# Editing a nanobody against a DUF3601 domain-containing protein

The target, a DUF3601 domain-containing protein from unclassified Bacteroidota: MTKNVSITEFNELSTDEKAWYLWHGAAFLHVYEKDKYRINLFHLNNYYIELWYHIEGNQVETIRAFTSTELLAPFLENINIDCVLH

The starting nanobody, numbered sequentially along its chain like the target: QVQLQESGGGLVQAGGSLRLSCAASGNIGNILFMGWYRQAPGKEREFVAGILVFILTVYADSVKGRFTISRDNAKNTVYLQMNSLKPEDTAVYYCAVNTNAGSRRAGDLDYWGQGTQVTVSS

Computed backbone of the complex, before any changes:
């Protein structure tokens, strides 16, 4: 059974260590595209993880853990997100 | 339905190399997780290497530095380059994939190949 890791500990891991937890411990929830990225959402322990995959570069740009409140903040703050992205 | 076809197994002397291939076909629209597991006689199946989200690789400690997983996204094919092979690498190697969010864990793979035998002689 994979050792529990706090959100702070997870965010301090190397990319290889994060990938280990994504493979062995995390649940895949959703994928969506935004700009040039494919964003993969996972759940681990009591937090979520976003993995930003840069499509053209075929590379992972960031893997970041956050709470559900952080997931909602950009949506709640920017109800007109399409206007910002134009 | 996803079908997986492994190839590239065989007999090799210790210190040698082999390259395994796994081609995925069928309803393959969202294969995010592809990997290799192995099972030696009398042992439990164990994780060897995986690739998630097309590029991010994970390795078991026992193969790190000797094996390399890669993926050809255009062909939906994953490869396992096995170098510096040891007799303890002898096993049936299985390709496996997770095609959607139906499993609780990303590494709980839901489609498996028939396996390909790798035998490393001393």
């Amino acid at each position: 059974m994979t050792k529990n890791v706090s959100i702070t500990e997870f965010n301090e891991l190397s990319t290889d260590e994060k990938a280990w937890y994504l493979w062995h411990g995390a649940a895949f929830l959703h994928v969506y595209e935004k700009d040039k990225y494919r964003i993969n959402l996972f759940h681990l322990n009591n937090y979520y993880i976003e993995l930003w995959y840069h499509i053209e570069g075929n590379q992972v740009e960031t893997i970041r853990a956050f709470t559900s409140t952080e997931l909602l903040a950009p949506f709640l703050e920017n109800i007109n997100i399409d206007c910002v992205l134009h | 339905q996803v079908q997986l076809q492994e190839s590239g197994g065989g007999l090799v002397q210790a210190g040698g190399s082999l390259r395994l291939s796994c081609a995925a076909s069928g309803n393959i629209g969202n294969i995010l997780f592809m990997g290799w597991y192995r099972q030696a006689p009398g042992k439990e199946r164990e994780f060897v290497a995986g690739i998630l989200v097309f590029i991010l690789t994970v390795y078991a400690d026992s193969v790190k530095g000797r094996f390399t997983i890669s993926r050809d996204n255009a062909k939906n094919t994953v490869y396992l380059q096995m170098n510096s092979l040891k007799p303890e690498d002898t096993a049936v190697y299985y390709c496996a994939v997770n095609t959607n969010a139906g499993s609780r864990r990303a590494g709980d793979l839901d489609y498996w190949g028939q396996g390909t035998q790798v035998t490393v002689s001393s």

All structures and binding outcomes here were computed predictions, and none was measured in the laboratory.

Variant 1. L52V/T57P/V58M/R104Y changed three CDR2 residues and one in CDR3. Leu52 had packed against target Leu22 and Trp23, and Val58 against target Ala19 and Trp20, while Thr57 and Arg104 made only glancing contacts. The predicted effect on binding, judged against the starting design, was a large reduction. No reliable pose emerged, and no single edit could be blamed.

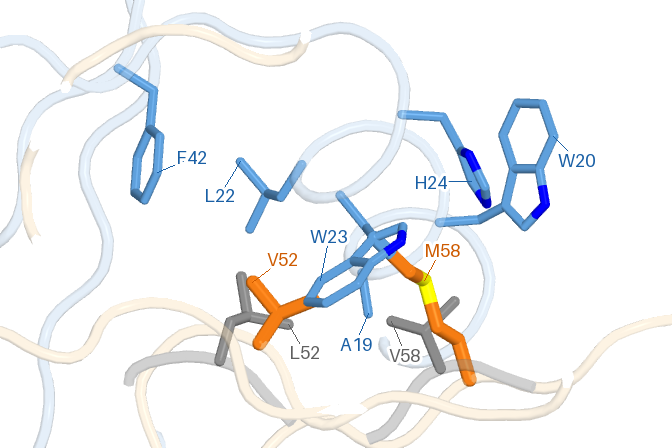
V58M and L52V near target Ala19, Trp20, Leu22 and Trp23, with old side chains gray, new ones orange and target residues blue. The close-ups each come from a single predicted structure, whose polar contacts are dashed; the text goes by what most predictions agree on, which may be fewer bonds.

Variant 2. R105Y replaced a CDR3 arginine that rested on target Gly25. The variant was predicted to be about as able to bind as before. Tyr105 lay against the same glycine, suggesting that this contact did not need a positive charge.

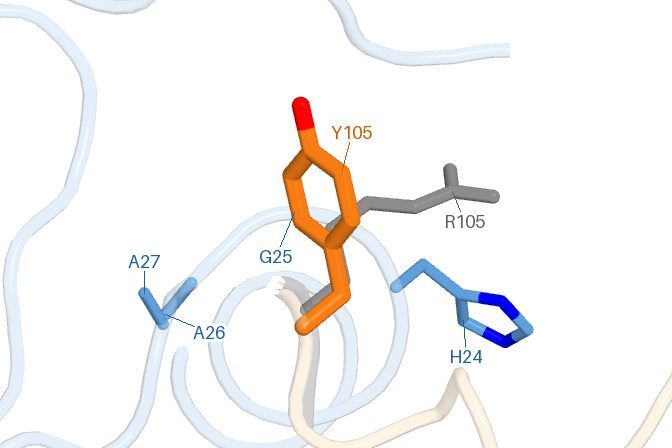
R105Y beside target His24, Gly25 and Ala26.

Variant 3. G35W/I51M/A101W/R104F touched all three CDRs. Gly35 and Ile51 had grazed target Trp23, Ala101 had packed against target Phe28, and Arg104 had brushed target Ala26 and Ala27. In silico, the combination sharply lowered affinity. The complex could not be modelled confidently, perhaps because tryptophans in two small spaces caused crowding.

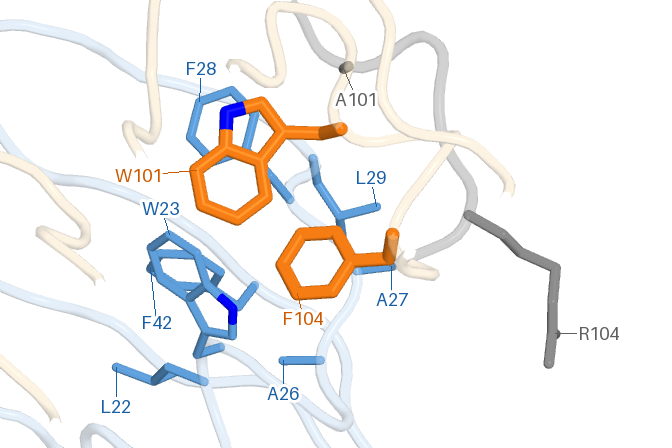
R104F and A101W, laid onto the earlier design's pose, near target Trp23, Ala26, Ala27 and Phe28.

Variant 4. R105I again replaced the arginine over target Gly25. Incorporating it was not expected to alter affinity appreciably. Isoleucine kept the contact, as tyrosine had, so this position seemed indifferent to side-chain shape as well as charge.

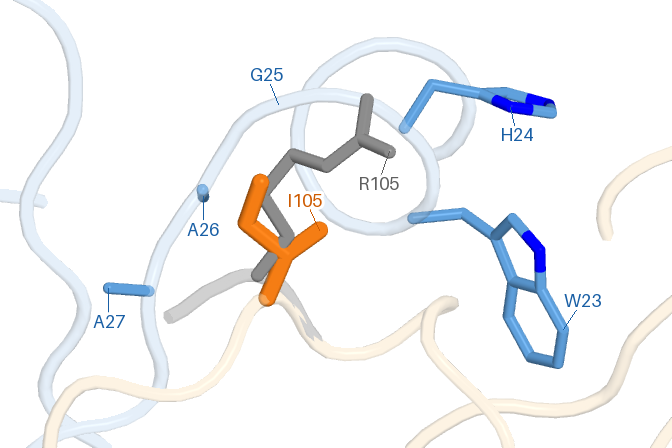
R105I beside target His24, Gly25 and Ala26.

Variant 5. G35A/T57D/Y59I/R105K altered Arg105, on target Gly25, along with Gly35, Thr57 and Tyr59, which lightly touched target Trp23, Ala19 and Trp20, respectively. By the prediction, this probably impaired binding severely. No dependable pose was found. Given the tolerance at position 105, the other edits were likelier causes.

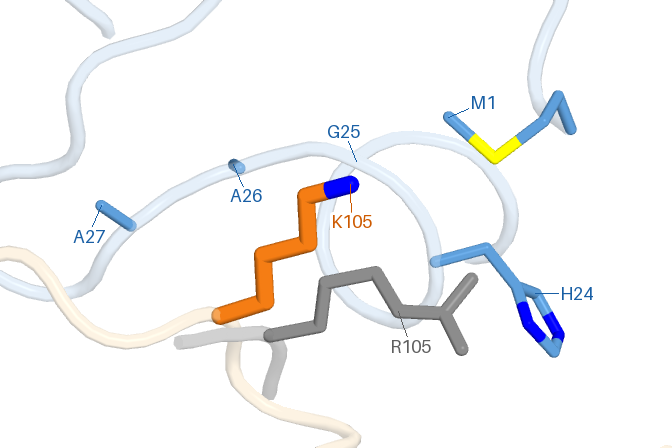
R105K near target His24, Gly25 and Ala26.

Variant 6. L56F enlarged a CDR2 leucine that packed against target Ala19. The model flagged it as probably much looser than the best design so far. Yet Phe56 kept that contact and reached target Thr15, Leu51, Val60 and Ile63. The contacts did not explain the loss, although a rigid ring might have fitted this largely nonpolar patch only with strain.

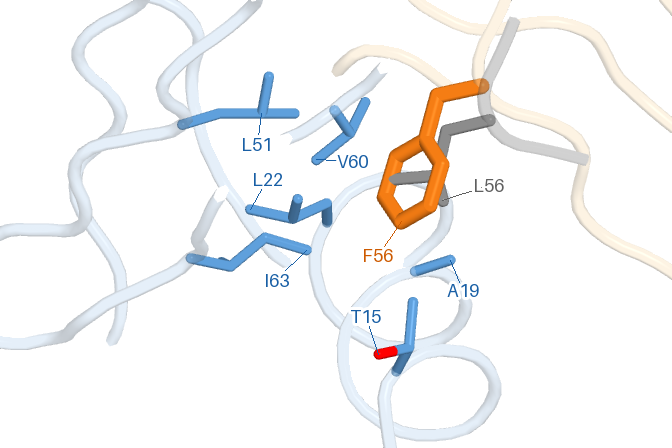
L56F among target Thr15, Ala19, Leu51, Val60 and Ile63.

Variant 7. N30I/G35L/L52F/G107I added hydrophobic bulk. Asn30 had no lasting contact, Gly35 grazed target Trp23, Leu52 packed against target Leu22 and Trp23, and Gly107 formed a backbone hydrogen bond with that tryptophan. The computed effect on binding was a large reduction. No trustworthy pose remained, possibly because three of the larger side chains crowded target Trp23.

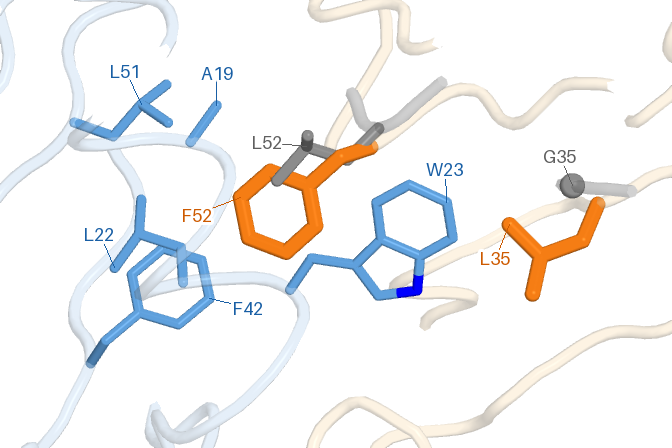
L52F and G35L near target Leu22, Trp23 and Phe42.

Variant 8. I55Y replaced a CDR2 isoleucine lying against target Tyr53 and Asn58. The variant was predicted to leave the binder roughly as able to bind. Tyr55 packed against target Arg38, Leu51 and Tyr53 and hydrogen-bonded to target Asn40, while nearby binder residues gained packing. These gains may have been offset by losing the contact with target Asn58.

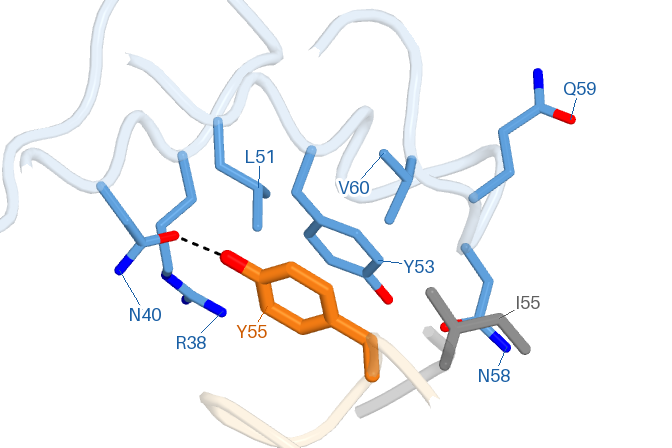
I55Y among target Arg38, Asn40, Leu51, Tyr53 and Asn58.

Variant 9. T57F replaced a CDR2 threonine that only skimmed target Ala19. In silico, it lowered affinity. Phe57 found no steady partner, although binder Ile55 picked up target Val60. The large ring may have disturbed CDR2 while burying nothing against the target.

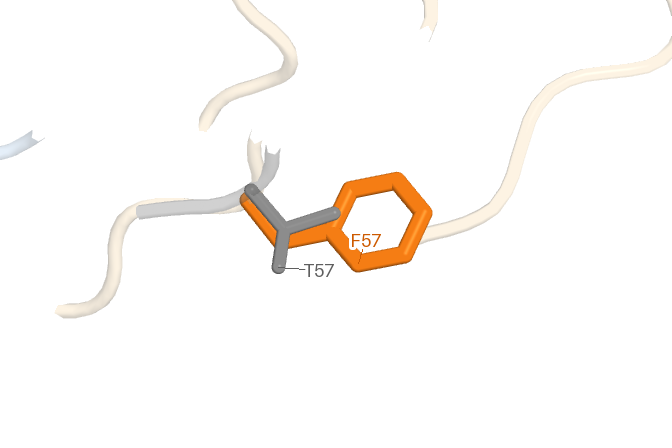
T57F, with no target residue close enough to draw.

Variant 10. F54M/V58P/Y59F/A106V changed CDR2 and CDR3. Phe54 had packed against target Arg38 and Tyr53, and Val58 against target Ala19 and Trp20. Tyr59 had brushed target Trp20, and Ala106 had shared a backbone hydrogen bond with target Ala26. Incorporating the edits left predicted affinity about the same. Met54 only grazed target Arg38, Pro58 met target Ala19 and Trp23, and Phe59 behaved like the tyrosine. Val106 kept the hydrogen bond and added packing against target Trp23 and Phe42, so gains and losses may have cancelled.

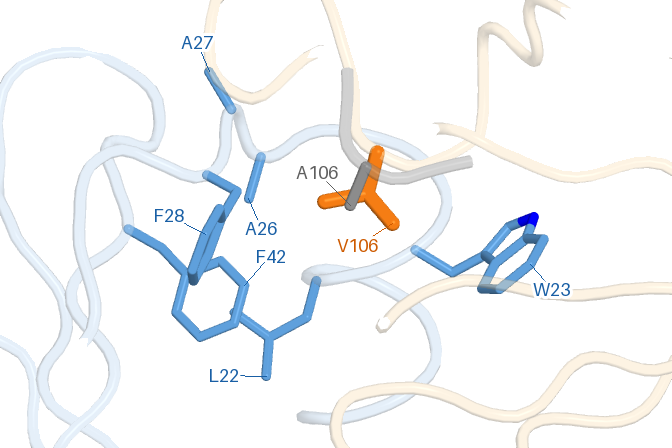
A106V near target Trp23, Ala26 and Phe42.

Variant 11. G35F/I51T/R104K/G107S changed Gly35 and Ile51, both at the fringe of target Trp23, Arg104, which skimmed target Ala26 and Ala27, and Gly107, which hydrogen-bonded to the target Trp23 backbone. The modelling suggested that this greatly impaired binding. No convincing pose formed. Every variant replacing Gly35 had fared this way, hinting at little room there, but that edit was never isolated.

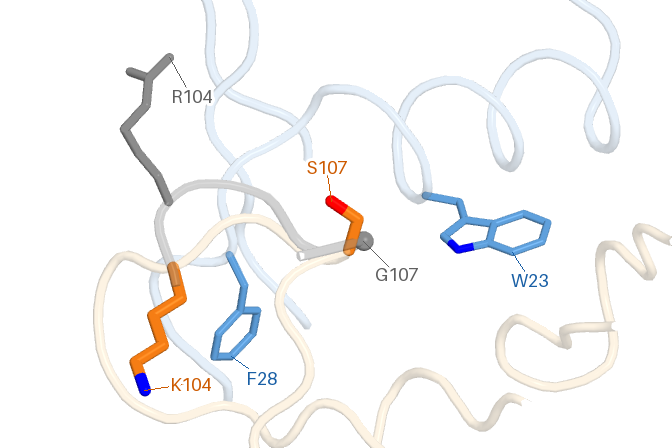
R104K and G107S near target Trp23 and Phe28.

Variant 12. I55V/N100R/A106P/L109M fell mostly in CDR3. Ile55 had packed against target Tyr53 and Asn58, Asn100 had no steady contact, Ala106 had hydrogen-bonded to the target Ala26 backbone, and Leu109 had rested on target Trp23. The model flagged this variant as probably tighter, and all four edits were carried forward. Val55 kept the isoleucine's partners, while Arg100 and Met109 just reached target Phe28 and Trp23, respectively. Pro106, lacking an amide hydrogen, no longer bonded to the target, and binder Arg105 and Gly107 also lost their contacts. However, binder Arg104 now hydrogen-bonded to the backbone of target Leu22 and Trp23, and binder Val58 gained packing on that tryptophan. CDR3 seemed to have resettled, though no one edit could be credited.

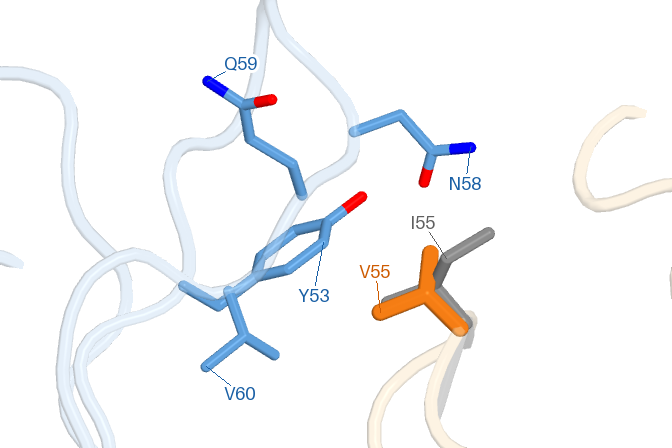
I55V beside target Tyr53, Asn58, Gln59 and Val60.

Variant 13. R104G removed a CDR3 side chain that, in the new best design so far, packed against target Trp23 and hydrogen-bonded to the backbone of target Leu22, Trp23 and Ala26. The predicted effect on binding was an improvement, and the edit was kept. Gly104 hydrogen-bonded to target Trp23 through its own backbone. Binder Arg105 gained packing on target His24, binder Val53 on target Tyr53, and binder Leu52 took over from Phe33 against target Phe42. Glycine probably let the loop approach more closely, without the cost of immobilizing a long side chain.

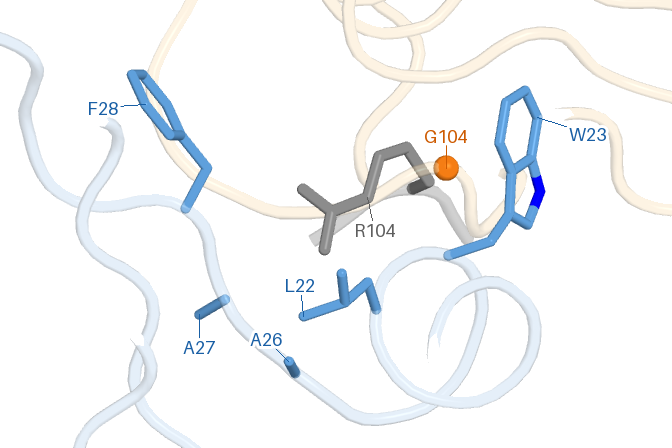
R104G near target Leu22, Trp23 and Ala26.

Variant 14. T57P replaced the threonine at the edge of target Ala19. This variant was predicted to be about as able to bind as the best design so far. Pro57 made no steady contact. Binder Leu52 exchanged target Phe42 for Ala19, and binder Leu56 reached target Thr15. A compact residue apparently suited this position better than phenylalanine had.

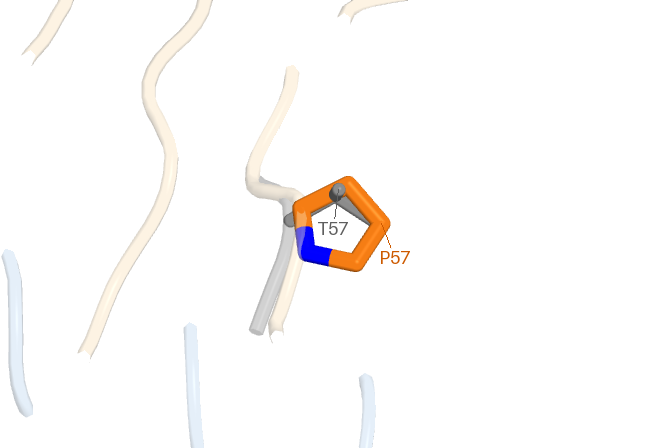
T57P, with no target residue near enough to show.

Variant 15. G50Q/V53I/V55I/G104R enlarged four residues. Gly50 had grazed target Trp23, Val53 had packed against target Leu51 and Tyr53, Val55 against target Tyr53, Asn58 and Gln59, and Gly104 had hydrogen-bonded to target Trp23. In silico, affinity fell steeply. No pose was credible. Since Ile55 and Arg104 had both appeared in well-defined complexes, crowding at position 50 or 53 was the likelier cause.

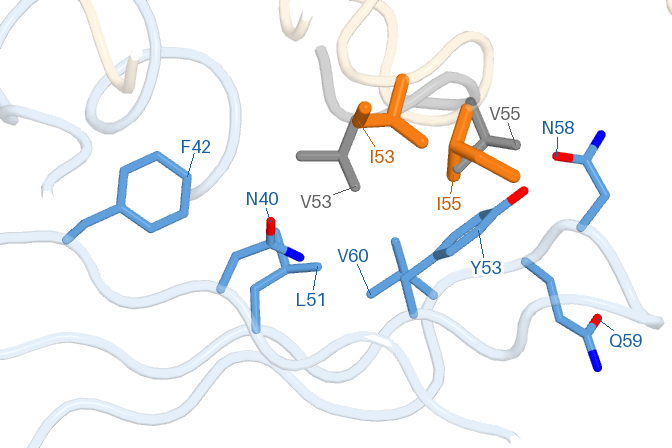
V53I and V55I, laid onto the earlier design's pose, near target Leu51, Tyr53, Asn58 and Gln59.

Variant 16. F33W/I51S/S103Y/G104P changed Phe33 in CDR1, which packed against target Trp23 and Phe28, Ile51 and Ser103, which both brushed that tryptophan, and Gly104, which hydrogen-bonded to it. Incorporating these edits was expected to reduce affinity greatly. The binder had no confident placement. Proline cannot donate a backbone hydrogen bond and larger rings may have clashed, but the causes could not be separated.

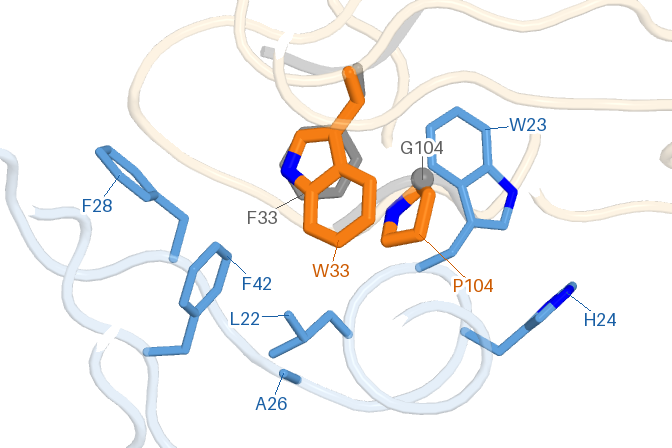
F33W and G104P near target Trp23, Phe28 and Phe42.

Variant 17. I51D put a charge in place of a CDR2 isoleucine that only grazed target Trp23. According to the model, it probably impaired binding. Asp51 still grazed the tryptophan, but binder Leu52 lost target Phe42, binder Val53 lost target Tyr53, and framework Asn73 lost its hydrogen bond to target Asn58. Position 51 usually faces the nanobody's core, so the charge may have unsettled CDR2 from beneath.

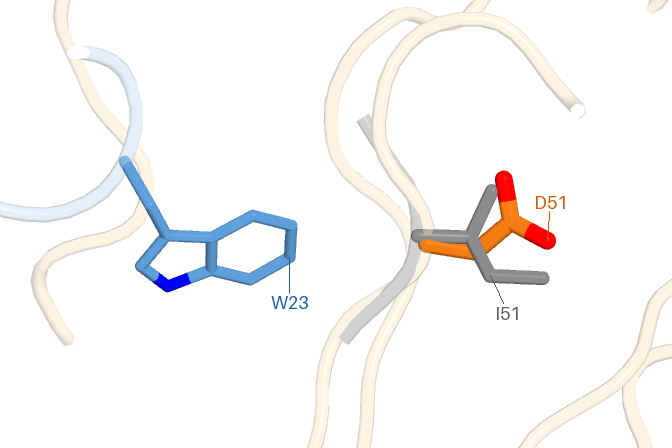
I51D near target Trp23.

Variant 18. G29D changed a CDR1 glycine with no steady target contact. Its predicted binding was flagged as probably indistinguishable from that of the best design so far. Asp29 also stayed clear of the target, which likely explained why the added charge mattered so little.

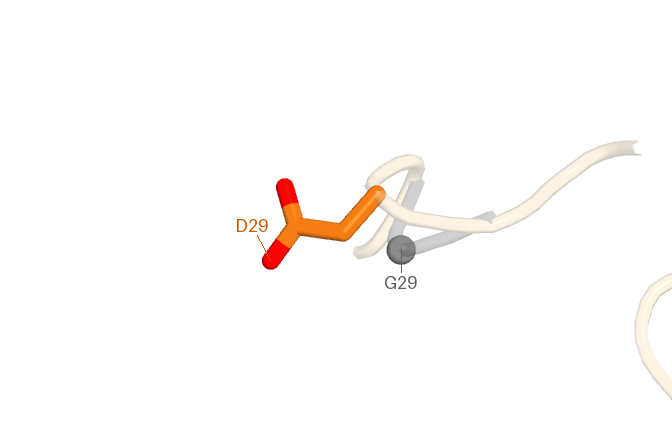
G29D, with no target residue within drawing range.

The overall best was variant 13, carrying I55V/N100R/R104G/A106P/L109M. It had a confidently modelled interface and was predicted to bind better than the starting design.

Its sequence: QVQLQESGGGLVQAGGSLRLSCAASGNIGNILFMGWYRQAPGKEREFVAGILVFVLTVYADSVKGRFTISRDNAKNTVYLQMNSLKPEDTAVYYCAVNTRAGSGRPGDMDYWGQGTQVTVSS

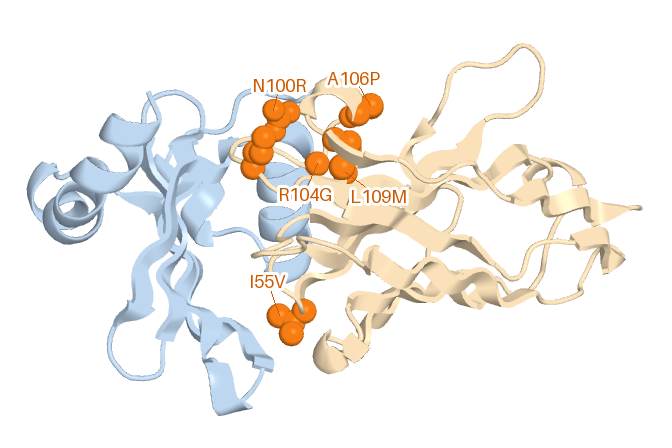
The whole final complex, with the target pale blue, the binder pale orange and side chains that differ from the start as orange spheres.

The predictions favored a close, mostly hydrophobic fit around target Trp23, supplied by binder Phe33, Phe47, Leu52, Val58 and Met109. Binder Leu32 and Phe33 covered target Phe28. In CDR2, Val53, Phe54 and Val55 met target Tyr53, while leucine suited position 56, beside target Ala19, far better than phenylalanine. The favored polar contacts were largely to the target's backbone, from binder Gly102 to Phe28, Gly104 to Trp23 and Arg105 to His24, with framework Asn73 also bonding to target Asn58. Glycine was preferred over arginine at 104, whereas 29, 55 and, in the starting design, 105 tolerated change.

The predictions disfavored phenylalanine at 56 or 57 and aspartate in place of the hydrophobic Ile51. Enlarging Gly35, Gly50 or Gly107 also looked risky, though this was seen only in combinations. Overall, they favored moderate nonpolar side chains and a closely approaching CDR3 backbone over bulk added for extra contact.